The target is a bacterial methylenetetrahydrofolate reductase.

Target sequence: MENEHKEDDIKYLKQKVDSGVDFLTTQMFFDNDIHYNFLYRIREAGITVPVLPGIMPITSARQMKRSCELSGTVFPRRFQAILDRFGDSPKAMEQAGIAYATDQIIDLLANGVKNIHIYSMNRPEVAAAIMHNISEIIQC

Starting nanobody, numbered sequentially along its chain: QLQLVESGGGLVQAGGSMRLSCAASGSISNYKMGWHRQAPGKQRELVAAIRYDDTYYDDSVKGRFTISRDNTKNTVYLQMNSLKVEDTAVYYCARSGGYILLYRYWGQGTQVTVSS

Modelled complex:
């Protein structure tokens, strides 16, 4: 569960940036609008340091269930439908999870985000597959 | 406000083992949790961190220390084996904020002293 006092979080962040924090990193998200809305709010508050978004490929139904149970994360309806349809098919779910993360990353890049952290979760082959999918895009 | 309380520190001889515990007053699920230490006259340094199934260890403790957690008890652990005199420090538990991963909440610390 995220901190209930989001206004207090921005106040804390401003204090840390004023004291020398040069950049911020984020928890994972599955709806890029969460990240864009956060950026808008902190820029409105005068916080201008770079923010490095974190992208987590969800490649199995078990991984998704664990993430929900641990965090209370709300997955977008689009991703929930993918899990409902392919979650019992390990290879298909892995492919869909990689594609979903790839789509998130492409959207971030298209909207001016320059640096993205991909959570590997001890699966560097998943991160490599994503990098392969965007190899031409990142050259632009 | 989230509170973190460390326990388990004390005096141990070099080569010994010790387990630190960090009890949280609220959920630690899906947050970045870390153990930091500060030796006399030195800056506080990250020793180990855990988030989901991912762990990180400073090179000075890799292979000797293990971070783990029990989300049902809102508790984080640091198992310290093969302790060295240079591991002597105050050890602090910390939890990140929700969306931004800066460590925001800190415990009071527990002293670990390793004698030769």
């Amino acid at each position: 569960m995220e901190n209930e006092h989001k206004e207090d979080d921005i106040k804390y962040l401003k204090q840390k940036v004023d004291s020398g924090v040069d950049f911020l990193t984020t928890q994972m998200f599955f709806d890029n609008d969460i990240h864009y809305n956060f950026l808008y709010r902190i820029r409105e508050a005068g916080i201008t340091v770079p923010v490095l978004p974190g992208i987590m490929p969800i490649t199995s139904a078990r991984q998704m269930k664990r993430s929900c149970e641990l965090s209370g994360t709300v997955f977008p309806r689009r991703f929930q439908a993918i899990l409902d349809r392919f979650g019992d098919s390990p290879k298909a779910m892995e492919q869909a999870g990689i594609a979903y993360a790839t789509d998130q990353i492409i959207d971030l890049l298209a909207n001016g985000v320059k640096n993205i952290h991909i959570y590997s979760m001890n699966r560097p082959e998943v991160a490599a597959a994503i990098m392969h999918n965007i190899s031409e895009i990142i050259q632009c | 406000q989230l509170q973190l309380v460390e326990s388990g520190g004390g005096l141990v001889q070099a080569g010994g083992s010790m387990r630190l515990s960090c009890a949280a007053s609220g959920s630690i699920s899906n947050y970045k949790m870390g153990w930091h230490r500060q030796a006399p006259g030195k800056q506080r340094e990250l020793v180990a961190a855990i988030r989901y199934d991912d762990t990180y260890y400073d090179d000075s403790v890799k292979g000797r220390f293990t971070i783990s957690r029990d989300n049902t008890k809102n508790t984080v652990y640091l198992q310290m084996n093969s302790l060295k005199v240079e591991d002597t420090a105050v050890y602090y538990c910390a939890r990140s904020g929700g969306y931004i991963l800066l460590y925001r909440y800190w415990g009071q610390g527990t002293q670990v002293t390793v004698s030769s």

Every structure and outcome here is computed, and none is measured.

## Ile100→Ser and Leu101→Asn

Would Ile100→Ser with Leu101→Asn, both in CDR3, be a step backward for this binder? Yes, predicted binding worsens. In the starting design, our first baseline, Ile100 rests against the target's Leu13, Leu24 and Phe38, while Leu101 lies along target residues 25 to 27 and pairs its backbone with Thr25. With both side chains made polar, the mutant has no reliable pose. Lost hydrophobic contact is a plausible cause.

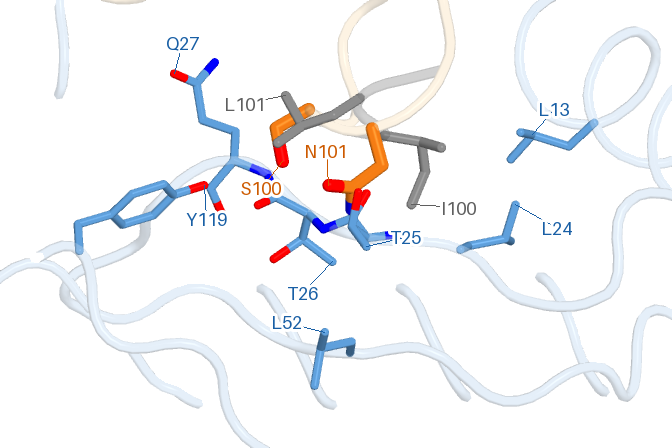
Ile100→Ser and Leu101→Asn overlaid on the baseline pose, with old side chains gray, new ones orange, and target residues including Leu13, Leu24 and Thr25 blue. In every panel, a dashed line is a polar contact in that particular model; the description keeps to bonds found in a majority of the models.

## Ile100→Ser

Does Ile100→Ser alone gain or lose affinity? It loses predicted affinity, and again the binder cannot be placed with confidence. Serine is too small and polar to cover the target's Leu13, Leu24 and Phe38 as isoleucine does, and this baseline seems to depend on that coverage.

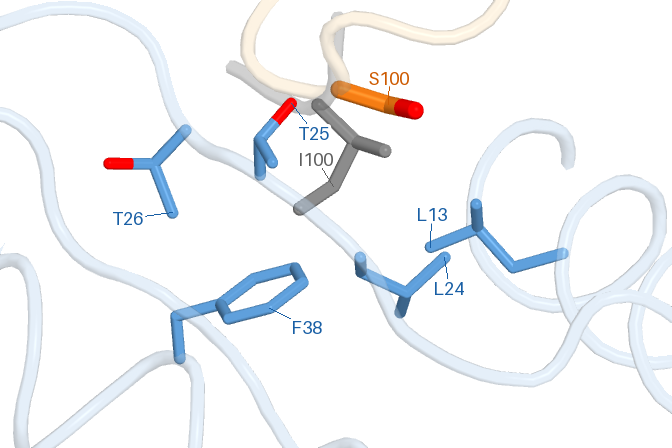
Ile100→Ser overlaid on the baseline pose, near target Leu13, Leu24 and Phe38.

## Arg51→Gln and Ile100→Ser

Does pairing Arg51→Gln with Ile100→Ser outperform the baseline? No, it is predicted to underperform. Arg51, in CDR2, leans on the target's Tyr119 and hydrogen-bonds to it. Glutamine could do likewise, but no dependable pose emerges to show it. Ser100 alone already hurts, so we cannot blame the glutamine.

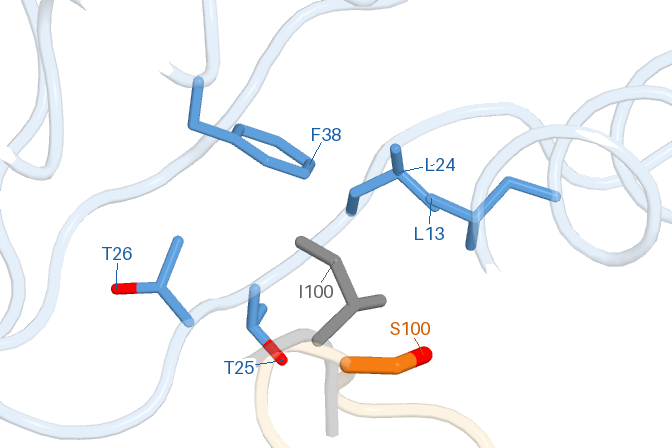
Ile100→Ser superimposed on the baseline pose, beside target Leu13, Leu24 and Phe38.

## Tyr52→Gly and Tyr99→Phe

What is the predicted effect of Tyr52→Gly with Tyr99→Phe on binding? Negative. Tyr52 in CDR2 touches the target's Met28, Met56 and Met121 and hydrogen-bonds to Gln27. Tyr99 in CDR3 sits among target Phe29, Ile34 and Phe38 and hydrogen-bonds to His35. Glycine removes a whole ring and phenylalanine a hydroxyl. Either loss could matter, and the mutant's pose is too uncertain to separate them.

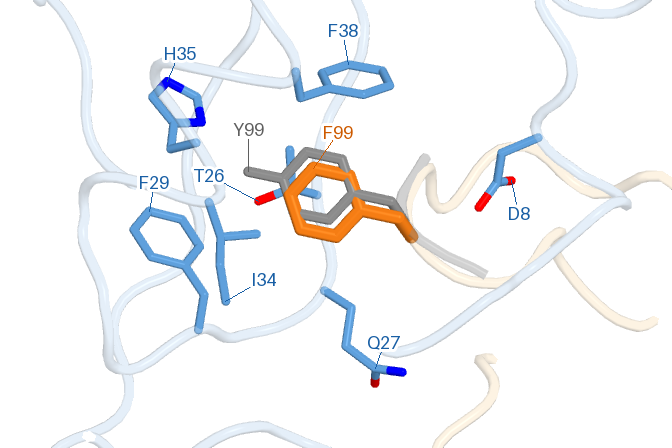
Tyr99→Phe with target Phe29, Ile34, His35 and Phe38.

## Tyr99→Arg and Leu102→Trp

Would Tyr99→Arg with Leu102→Trp set the binder back? Yes, modelled binding weakens, with no settled pose. Arginine brings charge into Tyr99's largely nonpolar surroundings. Tryptophan adds bulk where CDR3's Leu102 fits against target Lys16, Val21 and Leu24. Either mismatch could be responsible.

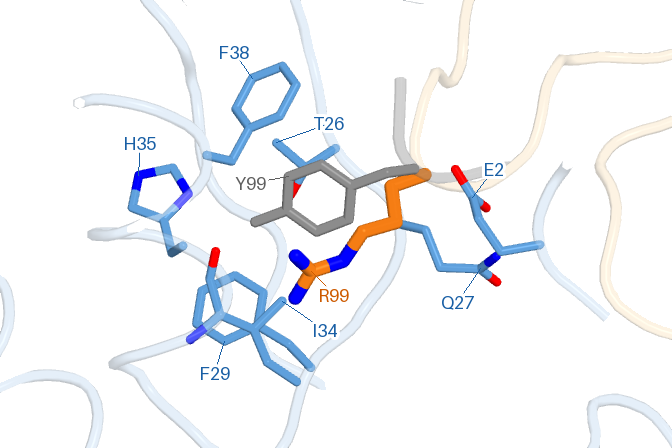
Tyr99→Arg overlaid on the baseline pose, near target Phe29, Ile34, His35 and Phe38.

## Arg51→Ser and Asp53→Tyr

Does Arg51→Ser with Asp53→Tyr gain or lose affinity? It gains predicted affinity and becomes the baseline. CDR2 gives up Arg51's contact with target Tyr119 and Asp53's salt bridge to target Arg66. In exchange, Tyr53 settles against the target's Met28, Met56, Tyr119 and Met121, hydrogen-bonds to the Met28 backbone, and replaces binder Tyr52 as Gln27's partner. Flexible methionines accommodate aromatic rings well, which may explain the gain, though neither substitution is tested alone.

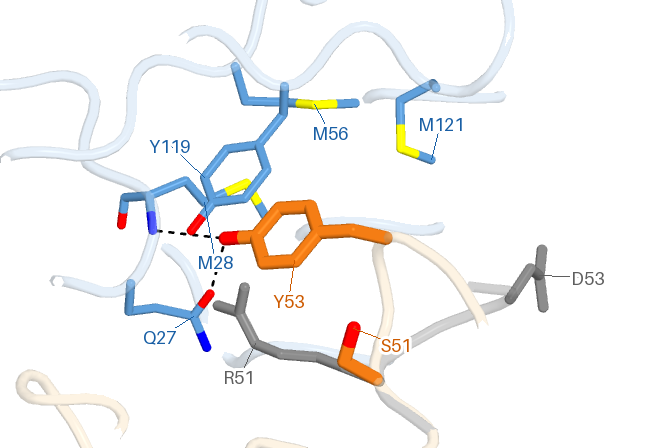
Arg51→Ser and Asp53→Tyr near target Met28, Met56, Tyr119 and Met121, with the old binder overlaid on the new pose.

## Ser51→Gln and Ile100→Ser

Does Ser51→Gln with Ile100→Ser outperform this new baseline? No, its predicted binding is far worse, and its placement is unreliable. Ser51 has no steady target contact to lose, so suspicion falls on removing Ile100 from its hydrophobic patch.

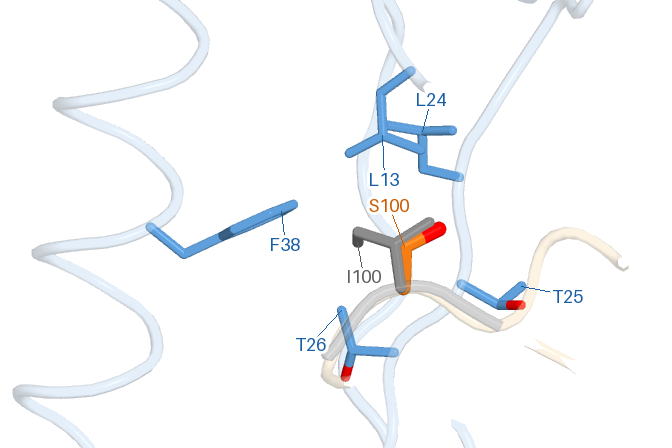
Ile100→Ser with target Leu13, Leu24 and Phe38.

## Leu101→Asn

What is the computed effect of Leu101→Asn alone on binding? Negative. Asn101 keeps the backbone pairing with target Thr25 and adds hydrogen bonds to Thr25 and the Thr26 backbone. However, it no longer touches target Gln27, which also loses its bond to binder Tyr53 while gaining one to the binder's Gly98 backbone. Polar groups must shed water to bind, and here the new bonds may not repay that cost.

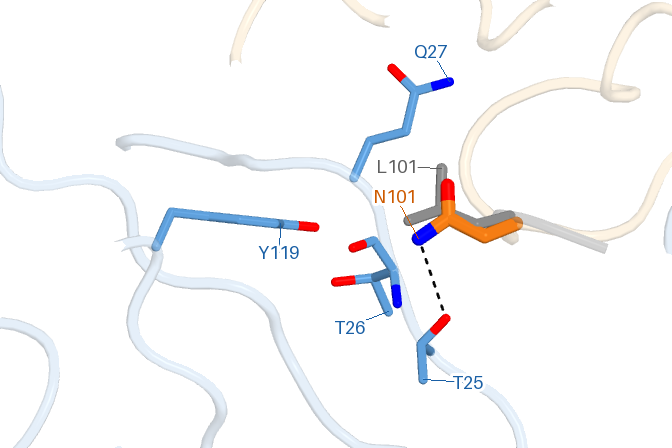
Leu101→Asn with target Thr25, Thr26, Gln27 and Tyr119.

## Tyr53→Asp and Ile100→Ser

Would Tyr53→Asp with Ile100→Ser be a step backward? Yes, a large one in predicted binding, leaving no trustworthy pose. The binder withdraws a ring from the target's methionines and an isoleucine from the patch around target Leu13, probably weakening both loops' hold at once.

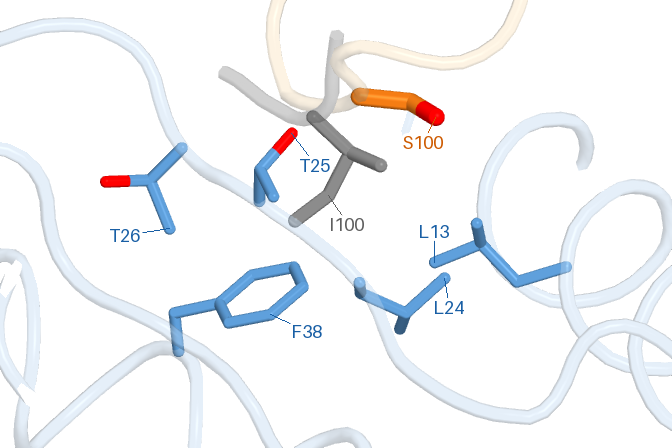
Ile100→Ser laid onto the baseline pose, facing target Leu13, Leu24 and Phe38.

## Ser51→Gln and Leu101→Asn

Does Ser51→Gln with Leu101→Asn outperform the baseline? Yes, it is predicted to bind better, and both substitutions carry forward. Unlike serine, Gln51 reaches target Tyr119 and hydrogen-bonds to it. Asn101 bonds to that same tyrosine, as well as to target Thr25 and Thr26.

The pose also shifts: binder Tyr53 leaves target Gln27, while binder Tyr52 and Asp54 bond to the target backbone at Met28 and Ser120 respectively. Since Asn101 alone is unfavorable, adding Gln51 makes the difference, perhaps by completing a polar network around Tyr119.

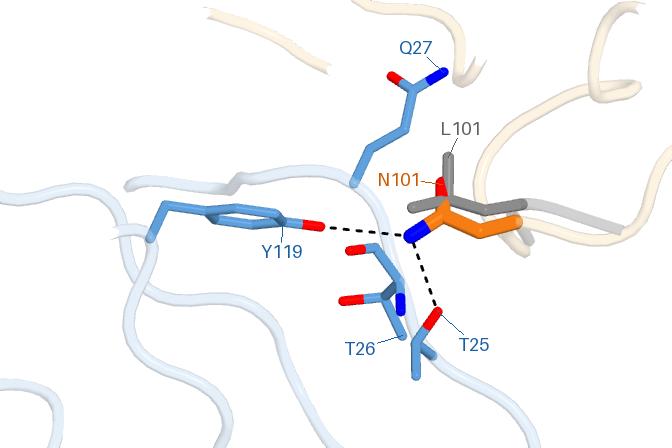
Leu101→Asn beside target Thr25, Thr26, Gln27 and Tyr119.

## Tyr52→Arg and Gly98→Ala

What is the predicted effect of Tyr52→Arg with Gly98→Ala? Strongly negative, with no clear pose. Arginine puts a charge where a ring meets the target's Met28, Met56 and Tyr119. Gly98 in CDR3 bonds through its backbone to target Gln27, and even an added methyl might crowd that approach. We cannot tell which costs more.

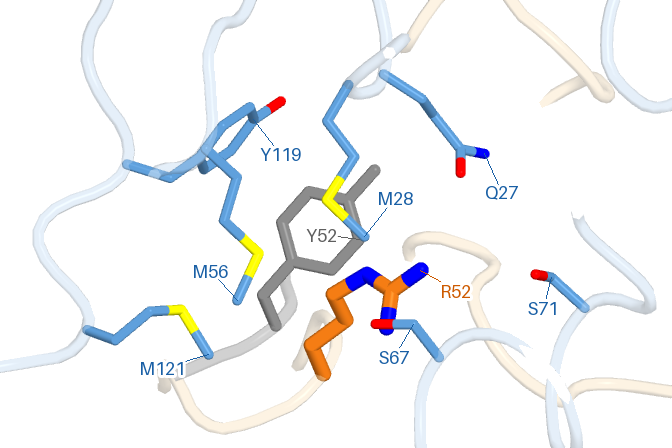
Tyr52→Arg with target Met28, Met56, Tyr119 and Met121.

## Tyr53→Asp and Leu102→Phe

Would Tyr53→Asp with Leu102→Phe be a setback? Yes, expected binding worsens. Asp53 preserves the tyrosine's contacts with target Met121 and Asn122. Phe102 still meets target Tyr12, Lys16 and Val21, trading Leu24 for Leu13. Binder Ser29, in CDR1, loses touch with target Leu70, but these modest changes do not clearly explain the result.

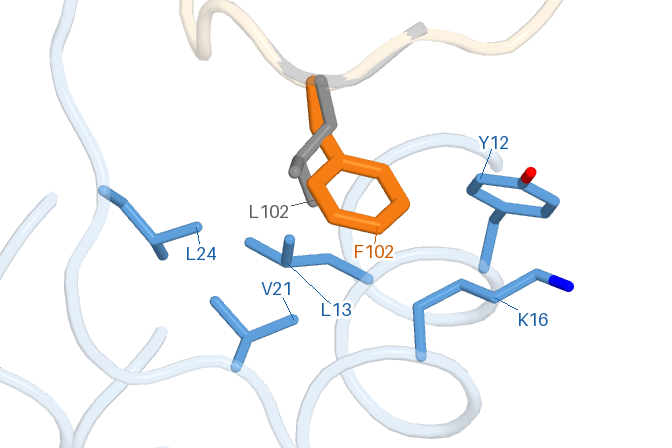
Leu102→Phe with target Tyr12, Leu13, Lys16, Val21 and Leu24.

## Ile100→Ser on the current baseline

Does Ile100→Ser gain or lose affinity here? It gains predicted affinity and becomes the baseline. Ser100 still touches target Leu13 and Phe38, though no longer Leu24. Meanwhile, binder Tyr99 gains a hydrogen bond to target Thr26, and binder Asn30 gains one to target Gln27.

The same substitution hurts the starting design, so context matters. With Gln51, Tyr53 and Asn101 in place, the binder may depend less on isoleucine, and a smaller residue may let its neighbors settle closer.

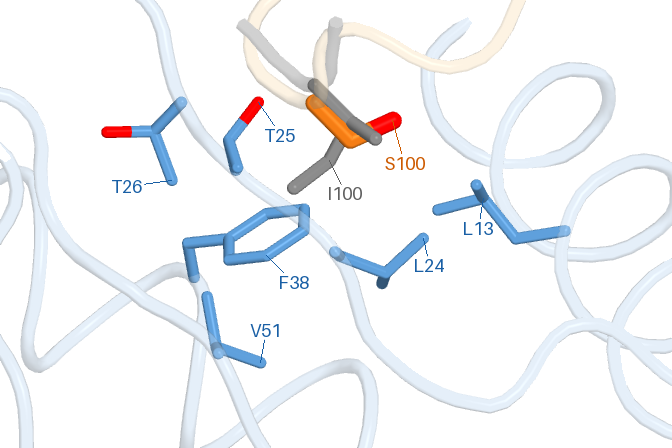
Ile100→Ser with target Leu13, Leu24, Thr26 and Phe38.

## Tyr52→Leu and Tyr53→Asp

Does Tyr52→Leu with Tyr53→Asp outperform the baseline? No, it is predicted to fall far short. Leu52 touches target Tyr119 and Met121 but loses the tyrosine's contacts with Met28, Met56 and Leu70, including the bond to Met28's backbone. Asp53 keeps target Met121 but loses Arg66, despite their opposite charges. Removing both rings probably leaves this broad surface poorly covered.

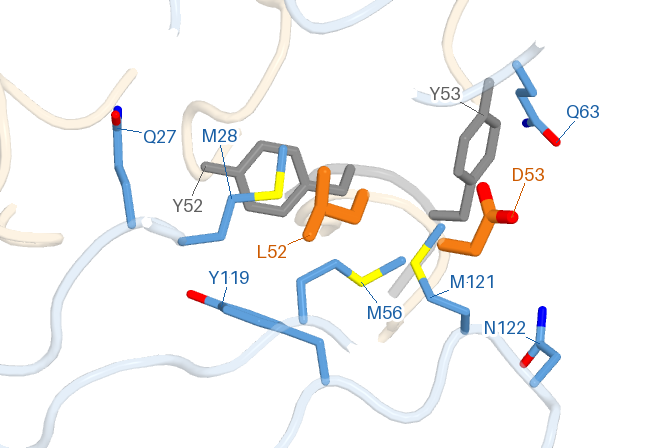
Tyr52→Leu and Tyr53→Asp with target Met28, Met56, Tyr119 and Met121.

## Tyr99→Asn and Leu102→Thr

What effect does Tyr99→Asn with Leu102→Thr have on modelled binding? A sharply negative one, and the pose is unresolved. Asparagine is probably too short to replace tyrosine against the target's Phe29, Ile34, His35 and Phe38. Threonine likewise offers less nonpolar surface than leucine to target Tyr12, Leu13, Lys16 and Val21.

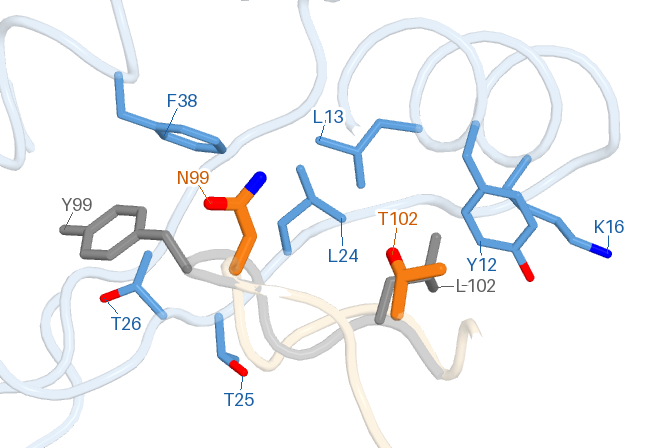
Tyr99→Asn and Leu102→Thr overlaid on the baseline pose, near target Tyr12, Lys16, Thr26 and Phe38.

## Gly98→Ser and Leu102→Trp

Would Gly98→Ser with Leu102→Trp be a step backward? Yes, predicted binding is much worse. Trp102 keeps leucine's partners, adds target Leu24 and hydrogen-bonds to Tyr12. Yet Ser98 only grazes the target where glycine bonded to Gln27, and the pose shifts, moving binder Tyr99's backbone pairing from target Gln27 to Thr25. That slippage may outweigh the added contacts, and either substitution could cause it.

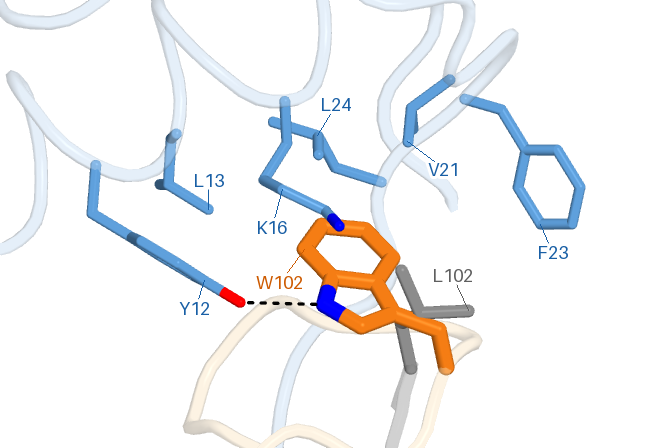
Leu102→Trp near target Tyr12, Leu13, Lys16 and Leu24, with the old binder overlaid on the new pose.

## What does this target want?

The best design carries Arg51→Gln, Asp53→Tyr, Ile100→Ser and Leu101→Asn, and is predicted to bind far better than the start.

Final sequence: QLQLVESGGGLVQAGGSMRLSCAASGSISNYKMGWHRQAPGKQRELVAAIQYYDTYYDDSVKGRFTISRDNTKNTVYLQMNSLKVEDTAVYYCARSGGYSNLYRYWGQGTQVTVSS

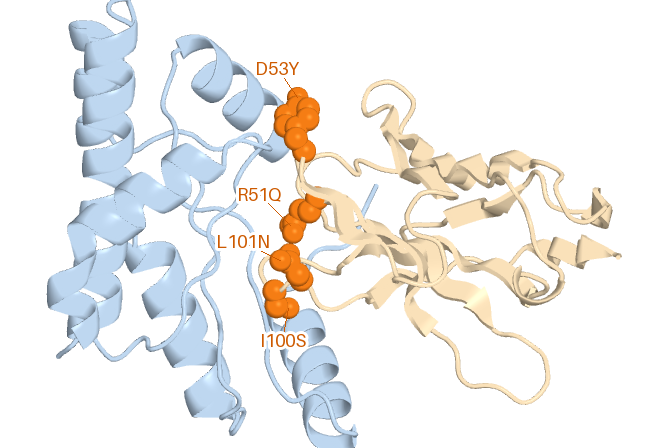
The final complex, with the target pale blue, the binder pale orange and side chains that differ from the start as orange spheres.

The predictions favor a CDR3 whose backbone pairs with target Thr25 and Gln27, with glycine at 98, tyrosine at 99 and a medium-sized hydrophobic leucine at 102. Binder Arg104's salt bridge to target Asp9 is retained, though its importance is untested. In CDR2, they favor tyrosines at 52 and 53 against the target's methionines.

Polar residues are favored in combination: binder Gln51 and Asn101 share target Tyr119, and Ser100 helps only in the design that already has this pair and Tyr53. The predictions disfavor introducing Ser100 or Asn101 without that support. They also argue against removing the CDR2 rings, replacing Tyr99, enlarging Gly98 or resizing Leu102, although those warnings all come from paired substitutions.